# Nanobody Recognition of the Ribosomal Protein eL22

The target is the large ribosomal subunit protein eL22 from Plasmodiophoridae.

Target sequence: MAVTKRKTEKVPAGKKSAVKLSINCEVPVADGIFDMAAFETYLNERIKINGKTGVLGDNVVLSRDGKAVNVQCNIQFSKRYLKYLTQKFLKKHQLRDYIRVIADTKTSYKLKYFSIEKKEDEGK

Starting nanobody: QVQLQESGGGLVQAGGSLRLSCAASGSDIRRFIATWYRQAPGKQREWVATMLPNGKLFYASSVEGRFTLSRDNAKNTVYLQMNSLKPEDTAVYYCNLRRGDNQYWGQGTQVTVSS

Backbone model:
């Protein structure tokens, strides 16, 4: 199959873009307030593919690795979209006031307890 | 600085009750997520119960219905009421207070449940 150059240099021709994202849930899971199975189920039901939920197929594969949830994508799936869904899950379970989604690496987030937005670490 | 003192442990027969206390000084306990853990000899530390600052409660399945977590703001103390105790509840119980990245631990109190 002949393919003319349509992309910037260094773009691999014929190779699918694969994205592997993760969210480390270790901290709130250790304190019993975050349900990993419920979170995985939520993502499976709420991730939209072509505007539709519940139709992940082979495009998005969810898995758990220790106390992290992994999202393996064969399609375009942004890190910000994962954060958005995670924040909605936290709100649904009344955890939004106590748990924040923080960037950990370029491809991962971690859940941390709410940090007070004060100049000092202690409350006033 | 925040300091914690656990108390209330001891020896009790199966089916009995104990109330553990975690008295805090140096800061108001209402600011913290309060958690009890336990550790039996030779085992990893196990989560038992958590109270959020807003009062929401969570329990491990192994203790739900038997243990009740509460606090007394005037005494600045968190309590773990343990009813219908079983030998498998035998452990050192630890109180933890968390606010953001800061955690404070007590030294632990021994609970021993005999048959």

All structures here are computed models, and each change in binding is a structure prediction model's own rating of that mutant's interface, not a measurement.

## CDR1 and its neighbors on CDR3

The first mutant carried one replacement, Phe32Asn, in CDR1 (residues are counted sequentially along the chain shown). Predicted affinity annotation (Phe32Asn): no departure from the running best, which at this point was the starting design. Phe32 had no steady contact with the target, and neither did Asn32. The binder's Arg99, in CDR3, lost its packing on the target's Ile116, apparently at little cost. A position that faces away from the target can probably exchange an aromatic ring for a small polar group without much effect. The starting design was kept.

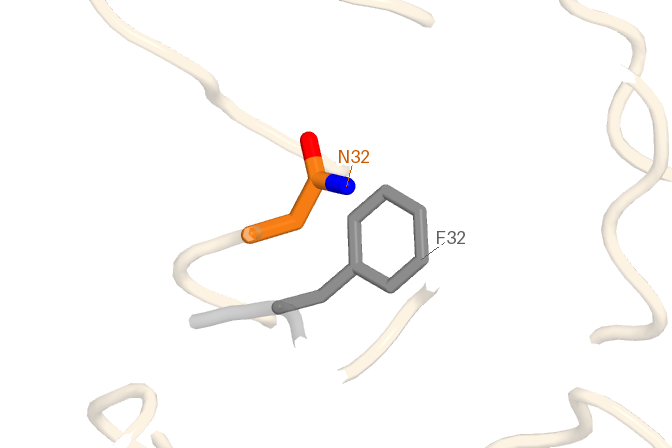
Phe32Asn, with the old side chain in gray and the new one in orange; no target residue (blue) lies close enough to be drawn. Each close-up shows one of several predicted models, with close polar atoms joined by dashes; some don't hold up in repeat predictions, and the text doesn't count them.

The next mutant combined Arg31Leu in CDR1 with Arg99Asn in CDR3. The model's flag on the pair was a possible affinity gain, plain in size. Arg31 had only brushed the target's Gly123, whereas Leu31 sat loosely near Ile116, Glu117 and Lys118 in a target loop. Arg99 had packed on the target's Ile116; Asn99 kept that packing and added a side-chain hydrogen bond to the backbone of Ile116. Asparagine's short polar side chain probably suits an exposed backbone, but the two replacements came together and their shares cannot be separated. The double mutant became the running best.

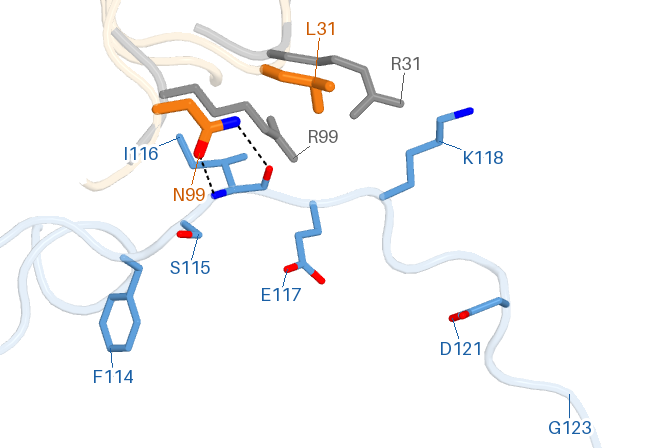
Arg31Leu and Arg99Asn, near the target's Phe114, Ser115, Ile116, Glu117, Lys118, Asp121 and Gly123.

Leu31Ile was then paired with Phe58Gln, in CDR2. Together they likely disfavored complex formation, by a large predicted margin. Ile31 packed on the target's Lys118, so contact at that position was not lost. Phe58 had packed on the target's Ile33, and Gln58 made no steady contact with the target at all. Trading a ring for a polar amide at a hydrophobic contact is the likelier source of the damage, though the pairing leaves this unproven. The running best stayed as it was.

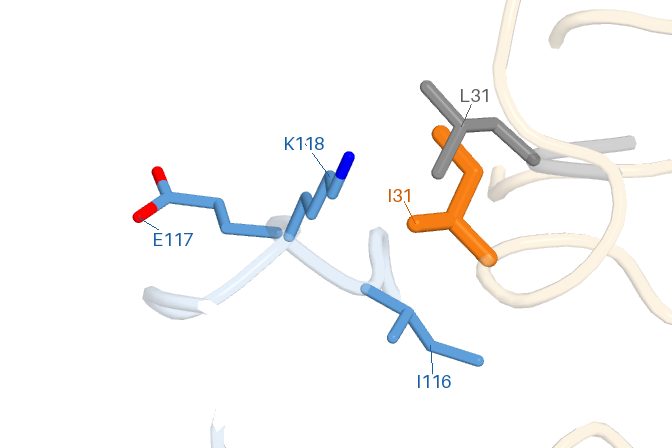
Leu31Ile, beside the target's Ile116, Glu117 and Lys118.

## CDR2 against Ile33, Tyr98 and His93

Leu52Tyr changed a CDR2 residue that packed on two target loop residues, Ile33 and Tyr98. Predicted affinity annotation (Leu52Tyr): a large decline from the running best. The model could not place Tyr52 with confidence, so its new contacts cannot be described. A plausible reading is that leucine fits this hydrophobic spot and the larger, partly polar tyrosine does not. Leu52 was retained.

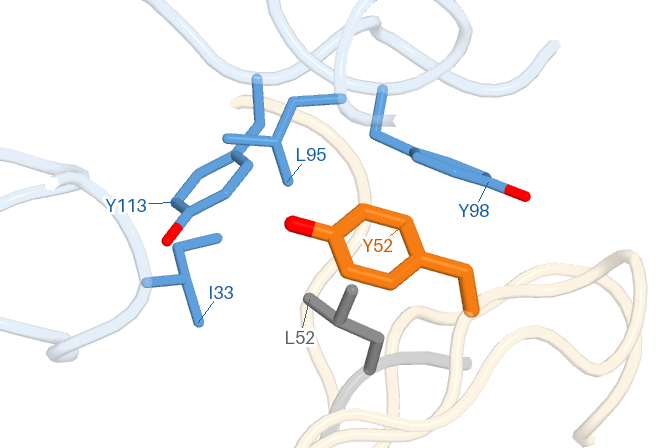
Leu52Tyr, near the target's Ile33, Leu95, Tyr98 and Tyr113.

Lys56Arg, also in CDR2, exchanged one positive side chain for another. The computed flag on Lys56Arg was a possible affinity gain, again plain in size. Lys56 had hovered near the target's His93 and Gln94 without a firm contact; Arg56 formed a hydrogen bond to the backbone of His93, at the helix. Arginine has more hydrogen-bonding groups than lysine, which may be why it held on better here. This mutant became the running best.

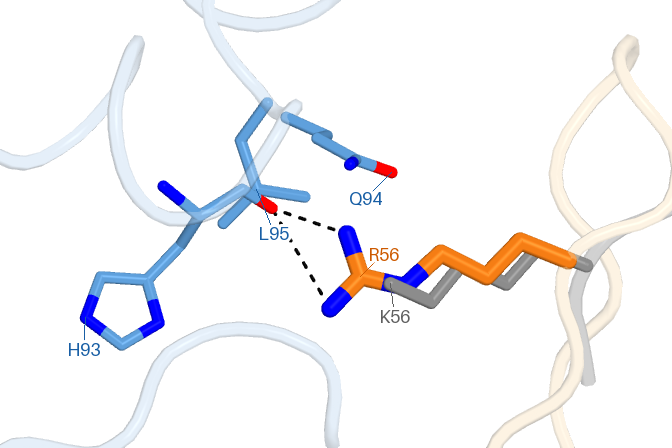
Lys56Arg, near the target's His93, Gln94 and Leu95.

The following mutant joined Thr35Tyr, in CDR1, to Arg56Thr. The combination likely disfavored complex formation, with a large predicted loss. Thr35 had only skimmed the target's Asp31, while Tyr35 packed on Asp31 and formed hydrogen bonds to both Asp31 and Tyr113. At position 56 the bond to the backbone of His93 disappeared, leaving Thr56 loosely near Gln94. The binder's Leu52 also lost its packing on the target's Ile33. The new tyrosine contacts evidently did not make up for the rest; its bulk and the short threonine are both suspects, and neither was tested alone. The running best was unchanged.

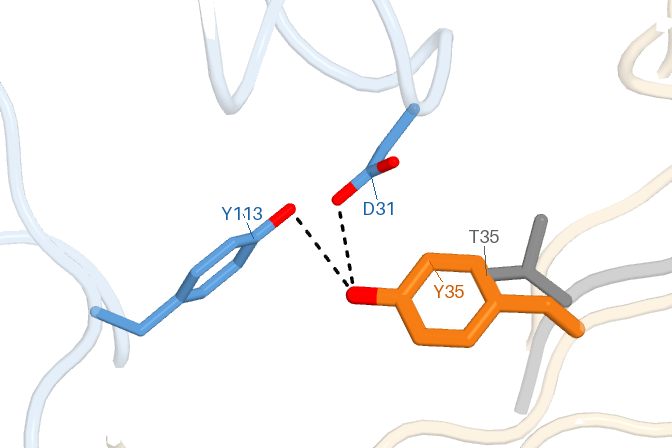
Thr35Tyr, beside the target's Asp31 and Tyr113.

Thr50Arg placed a long, charged side chain in CDR2 where a small one had been. Predicted affinity annotation (Thr50Arg): a large decline from the running best. Thr50 had made a hydrogen bond to the backbone of the target's Asp31 and packed on Ile33. Arg50 kept both contacts and added packing and a salt bridge with Asp31. What went missing was next door: the binder's framework Trp47 lost its own hydrogen bond to the backbone of Asp31. The new salt bridge may have come at the price of a well-packed arrangement around that residue. Thr50 stayed.

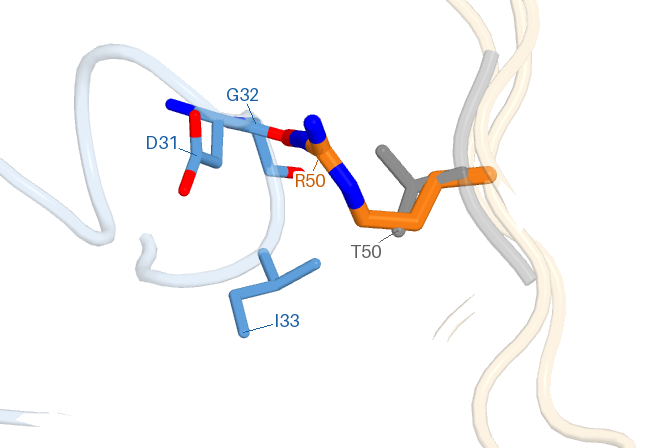
Thr50Arg, near the target's Asp31, Gly32 and Ile33.

## CDR3 along Asp31 and the Lys112 strand

Arg98Lys, in CDR3, kept the positive charge on a side chain that already bridged to the target's Asp31. The model's flag on Arg98Lys was a possible affinity gain of plain size. Arg98 had formed a salt bridge with Asp31 and packed on Tyr113, a strand residue; Lys98 did exactly the same. The contacts therefore do not explain the improvement. They show only that lysine preserved what arginine had been doing. The mutant became the running best.

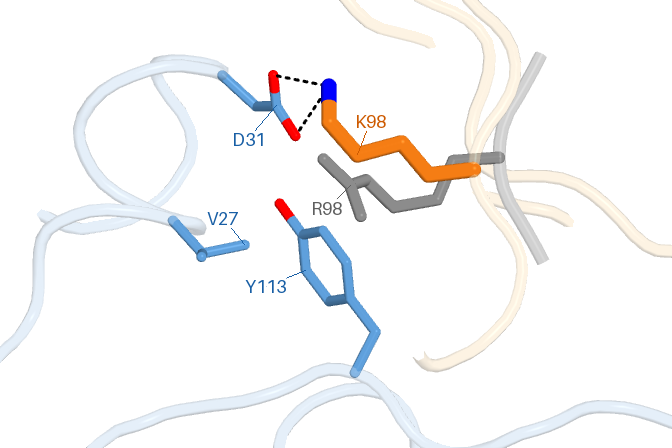
Arg98Lys, near the target's Val27, Asp31 and Tyr113.

Leu31Val returned to CDR1 with a slightly smaller hydrophobic side chain. It likely left complex formation unaffected, by the model's estimate. Leu31 had packed on the target's Glu117 and Lys118, and Val31 packed on Ile116 and Lys118 instead. The binder's Tyr37 gained a hydrogen bond to the backbone of the target's Ala30, without visible benefit overall. One modest contact seems to have replaced another. Leu31 was kept.

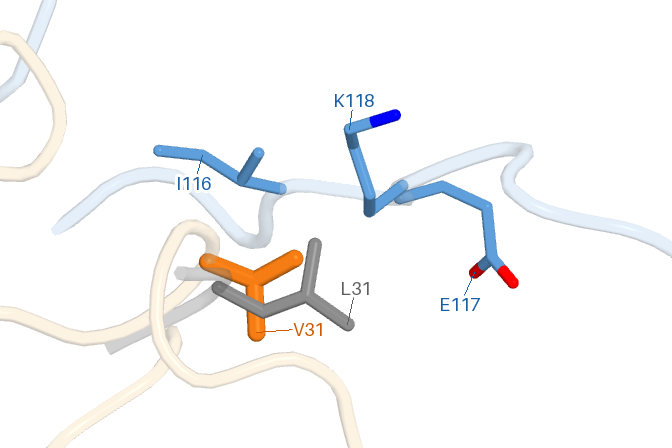
Leu31Val, beside the target's Ile116, Glu117 and Lys118.

Gly100Phe put a large ring at a CDR3 position that had no side chain. Predicted affinity annotation (Gly100Phe): a large decline from the running best. Gly100 had paired with the target's Phe114, backbone to backbone. Phe100 packed on Lys112, Phe114 and Ser115, but that pairing was gone, and so was the hydrogen bond from the binder's Asn99 to the backbone of Ile116. A bulky side chain probably leaves too little room for two backbones to run so close together. Gly100 stayed in place.

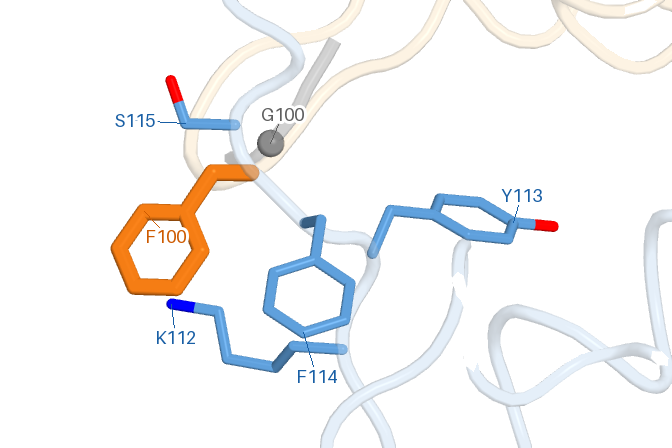
Gly100Phe, near the target's Lys112, Tyr113, Phe114 and Ser115.

Leu52Met in CDR2 was tested together with Asn99Leu in CDR3. The computed flag on the pair was a possible affinity loss, and a large one. Met52 still packed on the target's Ile33 and Tyr98, just as Leu52 had. Asn99 had packed on Ser115 and Ile116 and bonded to the backbone of Ile116, whereas Leu99 had no steady contact. Hydrogen bonds gained by the binder's Thr35, to Asp31, and Tyr37, to the backbone of Ala30, did not rescue the mutant. Since leucine's side chain cannot hydrogen-bond, Asn99Leu is the stronger suspect, though not an isolated one. The running best was retained.

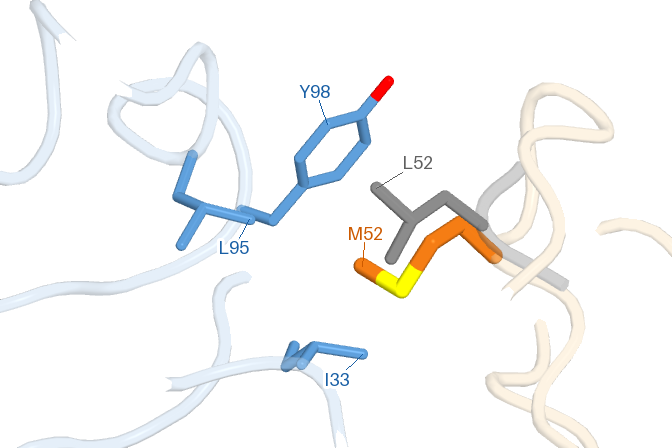
Leu52Met, near the target's Ile33, Leu95 and Tyr98.

Lys98His revisited the partner of the target's Asp31. It likely disfavored complex formation, with a plain predicted decline. His98 still packed on Tyr113, but only a hydrogen bond to Asp31 remained where the salt bridge had been. Elsewhere, the binder's Asp101 lost its salt bridge with Lys112, Gly100 lost its backbone pairing with Phe114, and Asn99 exchanged its side-chain bond for a backbone pairing with Ile116. Small gains by the binder's Ile33, packing on the target's Ile116, and by Tyr37, bonding to the backbone of Ala30, did not offset this. Histidine is usually mostly uncharged near neutral pH, which would make it a weaker partner for an aspartate. Lys98 was kept.

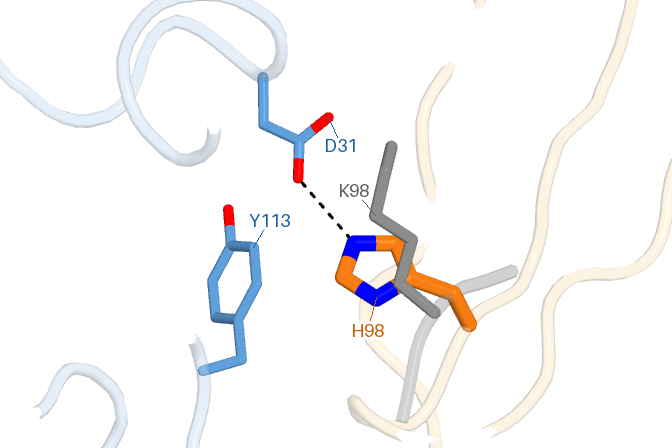
Lys98His, beside the target's Asp31 and Tyr113.

Thr35Val, in CDR1, was combined with Asp101Glu, in CDR3. Predicted affinity annotation (Thr35Val with Asp101Glu): no departure from the running best. Val35 packed on the target's Asp31, which Thr35 had only approached. Glu101 preserved the salt bridge that Asp101 made with Lys112 and packed on that lysine as well. Keeping the negative charge probably kept the essential interaction. Neither replacement was carried forward.

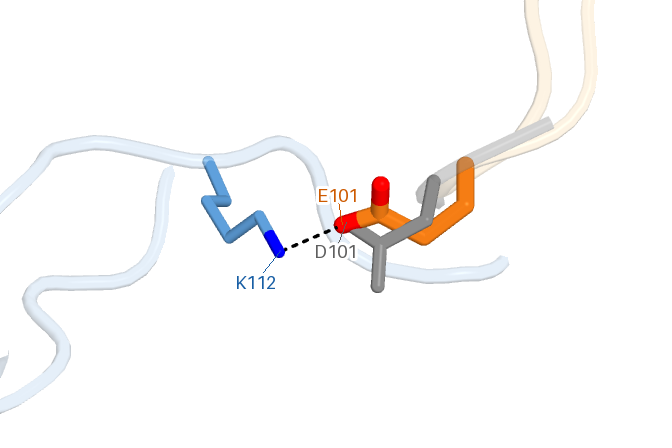
Asp101Glu, facing the target's Lys112.

## CDR2 and the edges of the interface

Thr50Asn substituted another fairly small, polar side chain in CDR2. The model's flag on Thr50Asn was a possible affinity loss, large in size. Asn50 still packed on the target's Ile33 but lost Thr50's hydrogen bond to the backbone of Asp31, and the binder's Trp47 lost its bond there too. That second loss also accompanied Thr50Arg, so the support Thr50 gives to its surroundings may matter as much as its own contacts. Thr50 was retained.

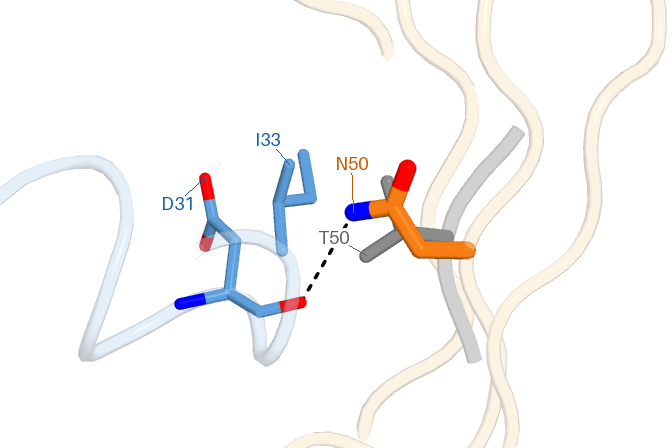
Thr50Asn, near the target's Asp31 and Ile33.

Arg56Lys and Phe58Tyr, two CDR2 replacements, came next. Together they likely left complex formation unaffected, as far as the model could tell. Arg56 had bonded to the backbone of His93 and Gln94; Lys56 formed a hydrogen bond to Gln94 only. Tyr58 packed on the target's Ile33 as Phe58 had, and the backbone of the binder's Asn54 gained a hydrogen bond to Tyr98. An aromatic ring was preserved at 58, which probably helped. The running best did not change.

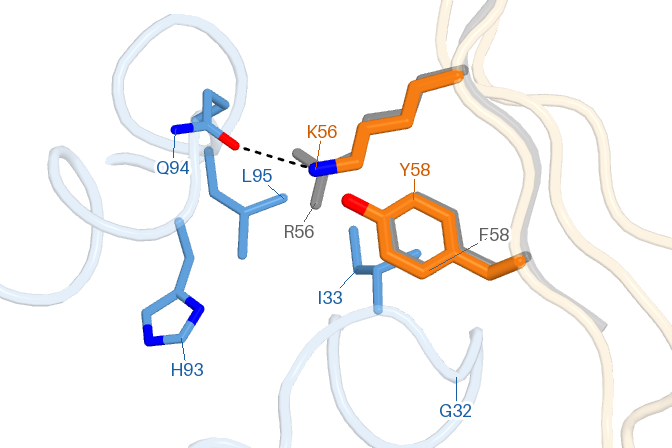
Arg56Lys and Phe58Tyr, near the target's Gly32, Ile33, His93, Gln94 and Leu95.

Leu52Phe was joined to Gly100Arg, spanning CDR2 and CDR3. Predicted affinity annotation (Leu52Phe with Gly100Arg): a large decline from the running best. Leu52's packing on Ile33 and Tyr98 and Gly100's backbone pairing with Phe114 were the contacts at stake, and the model placed neither new side chain reliably. Both are larger than what they replaced, so crowding is a reasonable guess at either site. The running best stood.

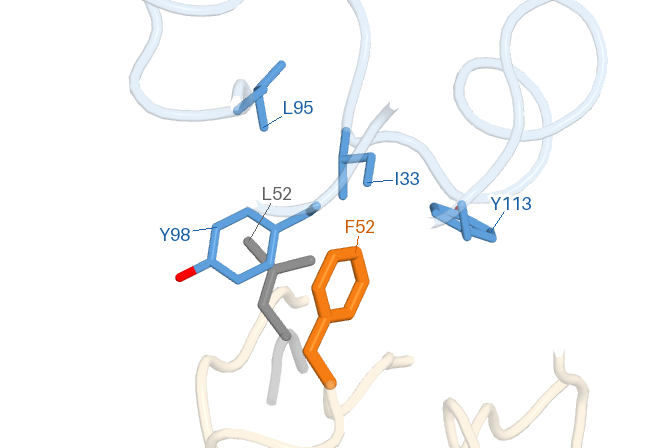
Leu52Phe, near the target's Ile33, Leu95, Tyr98 and Tyr113.

Leu31Gln exchanged the hydrophobic CDR1 side chain for a polar one. The computed flag on Leu31Gln was a possible no-op for affinity. Leu31 had packed on the target's Glu117 and Lys118, while Gln31 lay only loosely near Ile116 and Glu117. The predicted interface seems to draw little from this position. Leu31 remained.

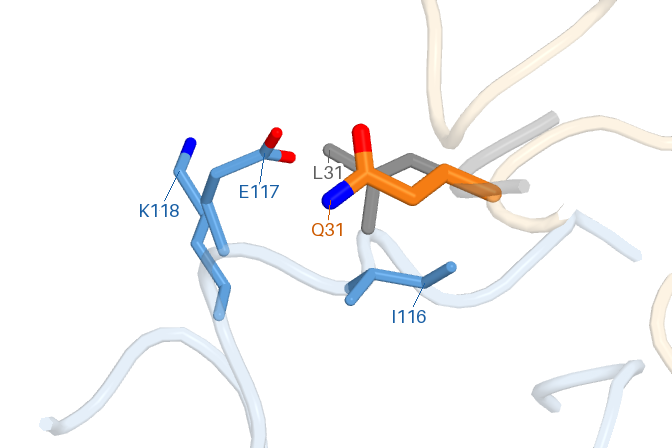
Leu31Gln, near the target's Ile116, Glu117 and Lys118.

The overall best was therefore the mutant completed by Arg98Lys, which carried Arg31Leu, Lys56Arg, Arg98Lys and Arg99Asn. It was predicted to be far better than the starting design, with a confidently modelled interface.

Final nanobody: QVQLQESGGGLVQAGGSLRLSCAASGSDIRLFIATWYRQAPGKQREWVATMLPNGRLFYASSVEGRFTLSRDNAKNTVYLQMNSLKPEDTAVYYCNLKNGDNQYWGQGTQVTVSS

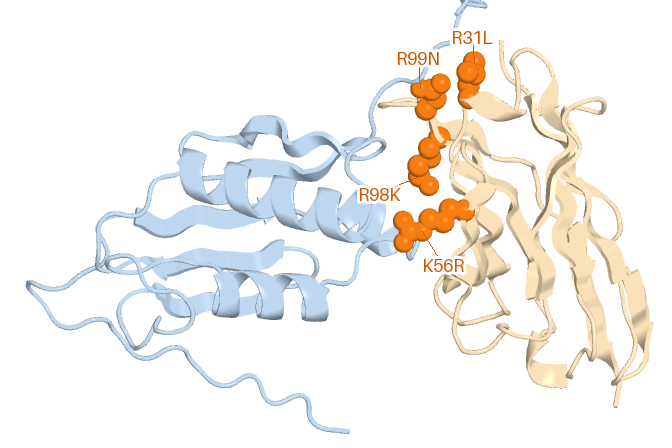
The whole final complex, with the target in pale blue, the binder in pale orange and the side chains that differ from the start as orange spheres.

## What eL22 wants from a binder

The predictions favor a binder centered on the target's Asp31. Position 98 should carry a positive charge: lysine rated above arginine, and histidine fell behind lysine. Position 50 favors threonine, since both arginine and asparagine brought large predicted losses and cost Trp47 its bond to the Asp31 backbone.

Around the target's Ile33 and Tyr98, leucine is the safest choice at 52. Tyrosine failed there on its own; phenylalanine and methionine appeared only in losing pairs, so their own effects remain open. Position 58 appears to want an aromatic ring, with the doubt that its variants were always paired. At 56, arginine improved on lysine, yet lysine's return alongside Tyr58 cost nothing visible, so the preference is tentative.

Along the target's strand and the loop after it, the predictions favor glycine at 100, a negative charge at 101 to meet Lys112, and probably asparagine at 99 to reach the backbone of Ile116. Positions 31 and 32 look permissive: leucine, valine and glutamine rated alike at 31, and asparagine matched phenylalanine at 32.

What to avoid is bulk at 100, and new contacts bought by disturbing old ones. Several mutants gained a salt bridge, a hydrogen bond or packing and were still predicted to bind less well.